# Side-chain replacements in a minibinder against a Tubby C-terminal domain-containing protein

The target was a Tubby C-terminal domain-containing protein from Polaribacter.

Target sequence: MDKLVYKISHATNNLQIYNTENEFAFFSSWFLEFGKTTAEIYNTEEEIIYKITKKFKFWKWRISYEIETKRGKKLVLISGNKQNSIFKLQLNDSNFEVKIHYFDKKSIFKNGVKIAEIDESFFSSKEKNISSVLLSNKEDLELIFLIFSCLKTGETHQKPIMKSQKEWISIKEEWSS

Starting binder sequence: SRTREQLREVIAAQAALDEIQRREIRALRRAIMRAKGEEELARVQEEYRRVRQAHAKVRAVLEARYDELMRRLAQ

All structures and binding effects described here, however plausible, were computed rather than measured.

## L17→F and E63→Q

Binder residues L17, in helix 1, and E63, in helix 2, both rested against target F34. With L17→F and E63→Q, predicted affinity increased greatly, and this mutant became the parent sequence.

F17 kept the contact with F34, whereas Q63 only grazed it. Pairing two aromatic rings may have helped, as may removing a charge beside a hydrophobic group, but neither replacement was tested alone.

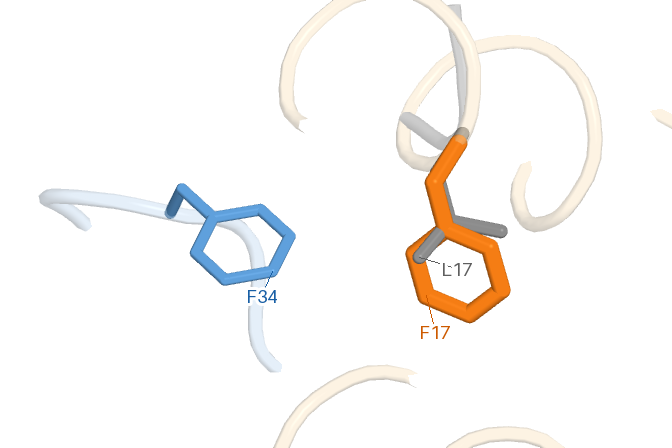
L17→F beside target F34, with the old side chain in gray, the new one in orange and the target in blue. Dashes in these pictures mark polar contacts in a single prediction; the text goes by what most predictions agree on, which may be fewer bonds.

## I32→N and Y48→Q

Binder I32 lay against target F27, while Y48 lightly brushed target T12, N13, N14 and S29. The replacements I32→N and Y48→Q left the ranking about the same and were not kept.

N32 still met F27 and added a hydrogen bond to target Q16, while Q48 only skimmed N14. Binder Q45 lost its hydrogen bond to N14, so gains and losses may have balanced.

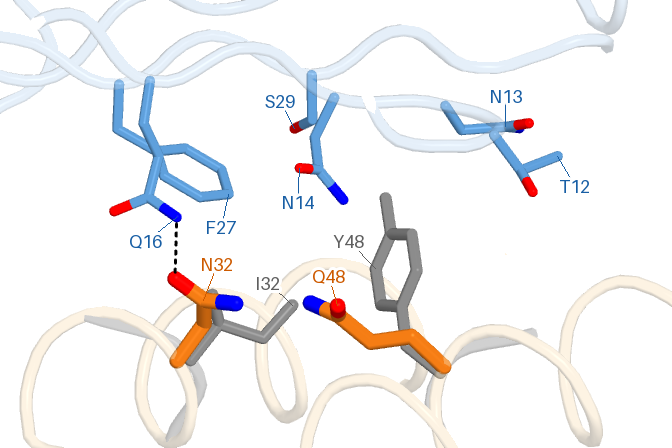
I32→N and Y48→Q with target T12, N13, N14, Q16, F27 and S29.

## R29→N and I32→M

Binder R29 contacted target F27 and Y42 and formed a salt bridge with target E46; I32 shared F27. The mutant carrying R29→N and I32→M ranked higher and became the parent sequence.

N29 retained both aromatic contacts and exchanged the salt bridge for hydrogen bonds to target S29 and Y42. M32 stayed on F27, and binder R30 gained a hydrogen bond to the E46 backbone. A shorter residue at 29 or a more flexible one at 32 may have fitted these strands better.

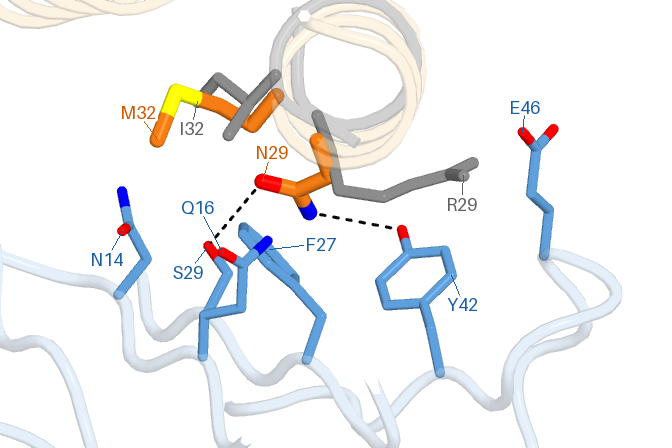
R29→N and I32→M with target N14, Q16, F27, S29, Y42 and E46.

## R26→P and M33→L

Binder R26 formed a salt bridge with target E40 and touched target I48, while M33 sat among target F24, F27, Y42 and E46. Together, R26→P and M33→L were predicted to be severely damaging, and both were discarded.

L33 kept the same partners, but P26 lost the salt bridge and hardly reached the target. Proline also lacks the backbone NH needed for helical hydrogen bonding, making it the likelier cause.

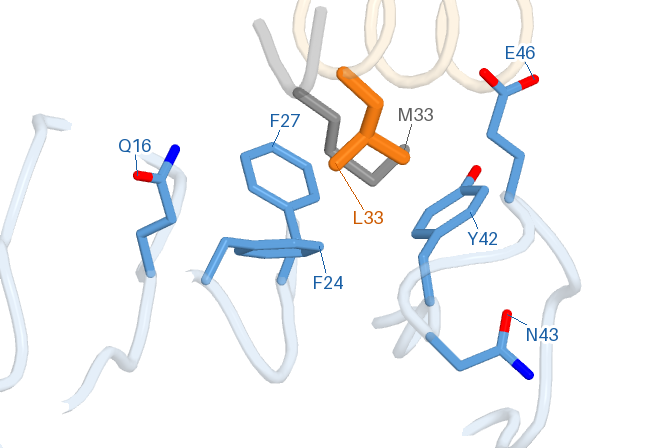
M33→L among target Q16, F24, F27, Y42, N43 and E46.

## D18→L and Y48→N

Binder D18 lay against the like-charged target E33 and hydrogen-bonded to the backbone of target F34. Binder Y48 now bonded to target N13 and S29. D18→L with Y48→N was predicted to be tolerated, without benefit, so the parent sequence stood.

L18 contacted E33 and F34, and N48 bonded to the backbone of target T12. Relief of charge repulsion may have been offset by the hydrogen bonds given up.

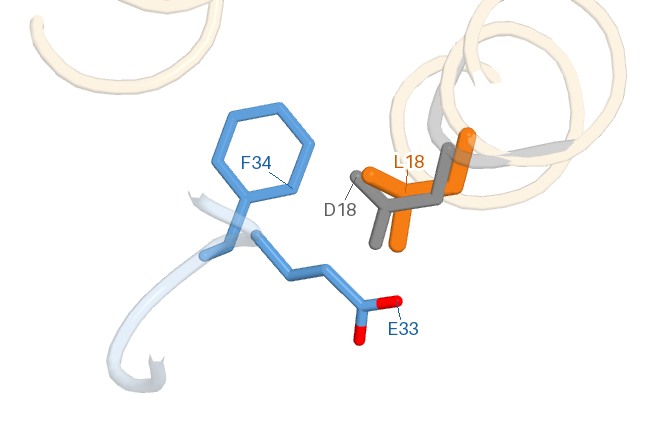
D18→L beside target E33 and F34.

## N29→A and Y48→N

Here Y48→N was paired with N29→A. Binder N29 had touched target F27 and Y42 and hydrogen-bonded to target S29 and Y42, while Y48 had bonded to target N13 and S29. Predicted affinity increased, and both replacements entered the parent sequence.

A29 kept the aromatic contacts, N48 bonded to the target T12 backbone, and binder M32 and Q45 gained contacts with target N14. Because Y48→N had brought no gain in the preceding pair, alanine was the likelier contributor, although it was not isolated. It favors helices and avoids the cost of burying a polar amide.

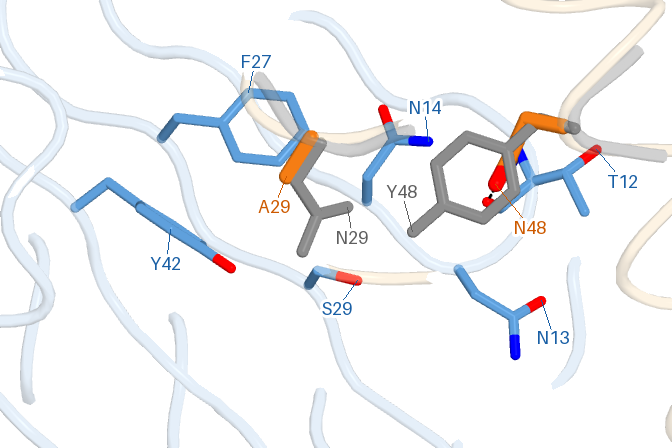
N29→A and Y48→N with target T12, N13, N14, F27, S29 and Y42.

## R26→F and R52→K

Binder R26 paired with target E40, and binder R52 touched target N13 while hydrogen-bonding to target S29 and the W30 backbone. With R26→F and R52→K, the mutant ranked far lower and was set aside.

No reliable bound arrangement was predicted, so new contacts could not be assigned. Phenylalanine cannot form a salt bridge, and lysine offers fewer hydrogen bonds than arginine; either could have mattered.

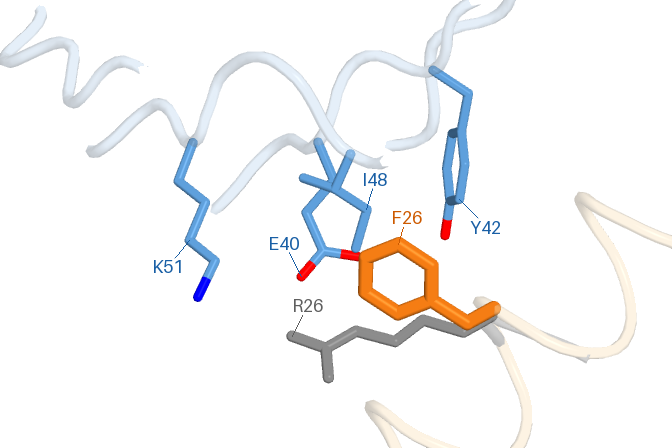
R26→F laid onto the earlier design's pose, near target E40, Y42, I48 and K51.

## D18→R and Q21→Y

Binder D18 and Q21 hydrogen-bonded to the target backbone at F34 and L32, respectively, and Q21 also touched target F31. Predicted affinity decreased with D18→R and Q21→Y, and the parent sequence was retained.

R18 met target E33 without forming a salt bridge, and Y21 stayed against F31. Both backbone bonds disappeared, as did that from binder R59 to L32. These losses probably outweighed any benefit of reversing the charge.

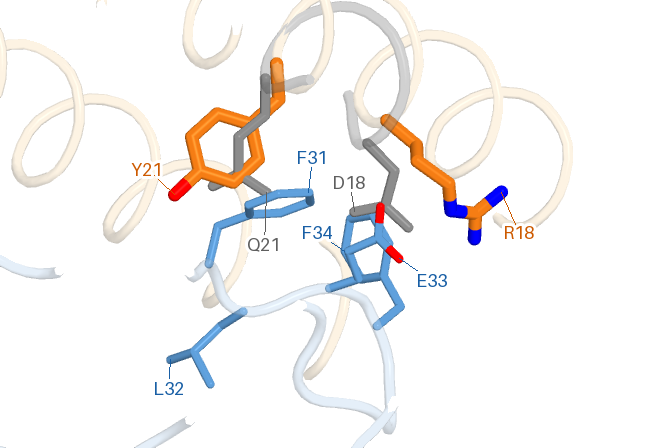
D18→R and Q21→Y along target F31, L32, E33 and F34.

## R26→T and N48→G

The replacements R26→T and N48→G removed the binder side chains that engaged target E40 and the target T12 backbone. The pair was expected to hurt binding greatly and was not carried forward.

The binder shifted, bringing T26 against target F31 and leaving G48 only a glancing contact with T12. Binder R22 took over the E40 salt bridge, but A29 left target Y42 and R30 left target E46. Lost anchoring, or a helix loosened by glycine, could have caused the movement.

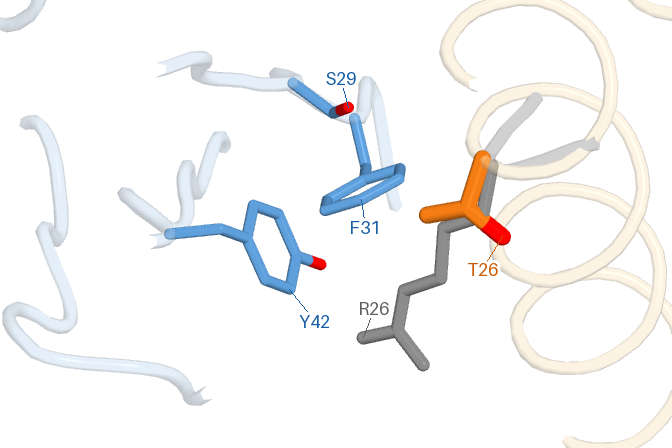
R26→T near target S29, F31 and Y42, with the old binder laid onto the new pose.

## I25→W and A29→Y

Binder I25 rested on target F31, and A29 on target F27 and Y42. Enlarging both, through I25→W and A29→Y, sharply decreased predicted affinity, so neither replacement was kept.

The new rings retained those partners, and Y29 added a hydrogen bond to target S29. However, binder Q21 lost contact with F31, and binder M32 with target N14. Bulk at the center of the interface may have disturbed the surrounding fit.

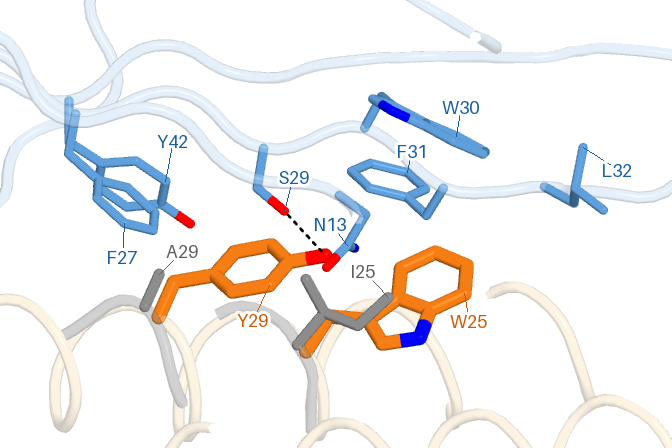
I25→W and A29→Y with target N13, F27, S29, W30, F31, L32 and Y42.

## D18→L and Q45→E

Binder D18 sat beside target E33 and bonded to the F34 backbone, while Q45 bonded to target N14. The mutant with D18→L and Q45→E ranked level with the parent sequence, which remained in place.

L18 again touched E33 and F34, and E45 bonded to the side chain and backbone of target T12. Binder R52 picked up N14, but R59 lost its bond to target L32, suggesting an even exchange.

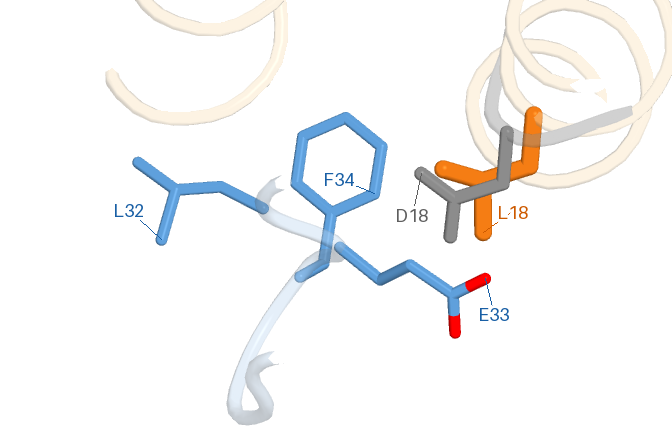
D18→L near target L32, E33 and F34.

## Q14→M and R26→H

Binder Q14 touched target F34, and R26 engaged target E40 and I48 near the like-charged target K51. Predicted affinity was essentially unchanged by Q14→M and R26→H, and neither was adopted.

M14 stayed on F34, while H26 hydrogen-bonded to E40 and kept the I48 contact. Of the replacements at 26, only histidine was seen to preserve both partners, suggesting that these interactions mattered more than a full positive charge.

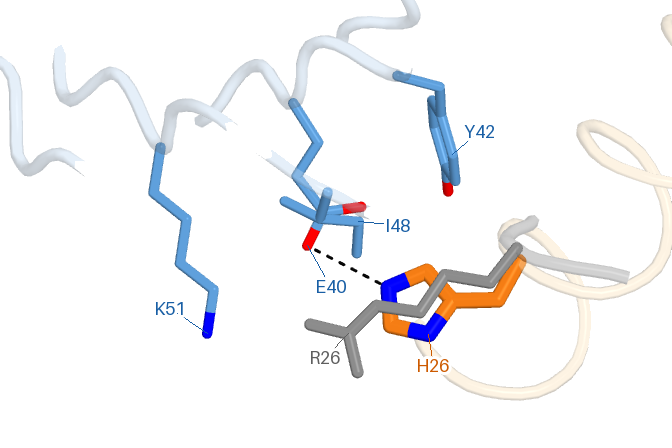
R26→H with target E40, Y42, I48 and K51.

## I25→V and R49→E

Binder I25 contacted target F31, whereas R49 scarcely reached target T12. I25→V and R49→E were predicted to be tolerated but not advantageous, leaving the parent sequence unaltered.

V25 still met F31, so a smaller branched side chain apparently sufficed. E49 gained a hydrogen bond to T12, binder N48 switched to target N13, and binder R52 lost its bond to the target W30 backbone.

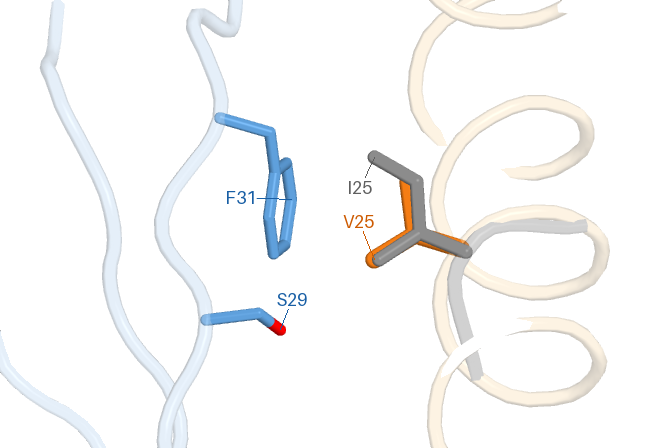
I25→V beside target S29 and F31.

## D18→H and Q21→W

D18→H and Q21→W altered the binder residues that bonded to the target backbone at F34 and L32. This mutant ranked far below the parent sequence and was dropped.

H18 touched only target E33, and W21 found no lasting partner. Binder F17 lost F34, and binder R59 lost its bond to L32. As with tyrosine, a large ring at 21 may have disrupted the backbone bonding, although position 18 changed in both mutants.

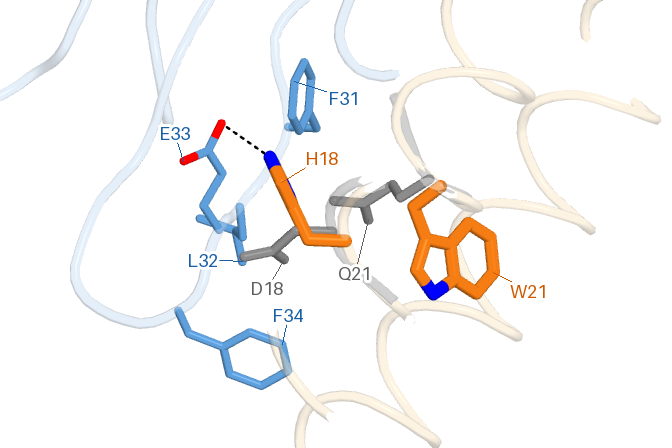
D18→H and Q21→W along target F31, L32, E33 and F34.

## L62→I and Q63→V

Binder L62 lay against target F34, with Q63 at the fringe of the same ring. L62→I and Q63→V were expected neither to help nor to hurt, and were not retained.

I62 maintained the contact and V63 remained peripheral, consistent with some freedom of side-chain shape at this edge.

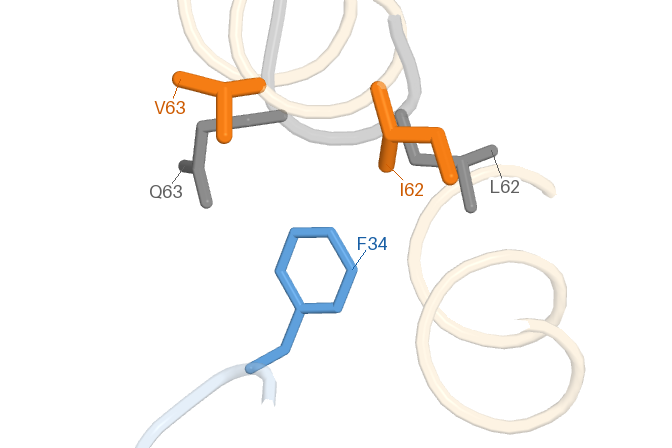
L62→I and Q63→V around target F34.

## M32→Y and R49→T

Binder M32 contacted target N14 and F27, and R49 lightly brushed target T12. After M32→Y and R49→T, predicted affinity was about the same, and the parent sequence stood.

Y32 kept F27 and hydrogen-bonded to N14, while T49 made no persistent contact. Binder R52 also bonded to N14 as Q45 released it, so the polar contacts seemed to rearrange without net gain.

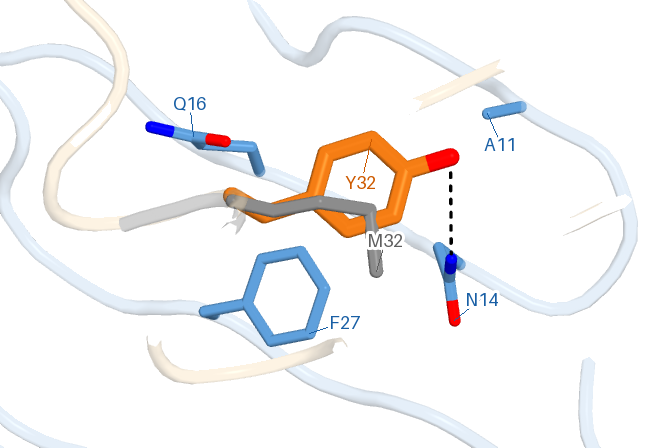
M32→Y with target A11, N14, Q16 and F27.

## L17→F, R29→A, I32→M, Y48→N and E63→Q together

The best design overall was the parent sequence established by N29→A and Y48→N. It ranked far higher than the starting binder, and its interface was predicted with confidence.

Final binder sequence: SRTREQLREVIAAQAAFDEIQRREIRALARAMMRAKGEEELARVQEENRRVRQAHAKVRAVLQARYDELMRRLAQ

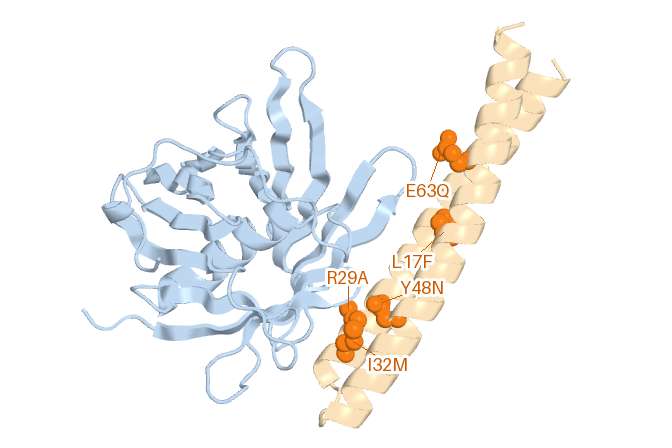
The whole final complex, with the target in pale blue, the binder in pale orange and side chains that differ from the start as orange spheres.

The predictions favored a binder that covered the target's aromatic residues with closely fitting nonpolar side chains: F17 and L62 against target F34, a branched residue at 25 against target F31, a small alanine at 29 against target F27 and Y42, and M32 and M33 over the adjoining surface. Positions 14, 32, 45, 49, 62 and 63 accepted alternatives.

Among polar contacts, they favored binder Q21, R52 and R59 bonding to the target backbone at W30 and L32, and arginine or histidine at 26 reaching target E40 and I48. Binder N48 bonded to the target T12 backbone, while salt bridges joined binder R22 and R34 to target E33 and E46.

The disfavored mutants carried large rings at 21, or at 25 and 29 together, lost the bond from position 26 to target E40, or placed proline or glycine in a helix. Because the replacements came in pairs, these preferences for individual positions remained inferences.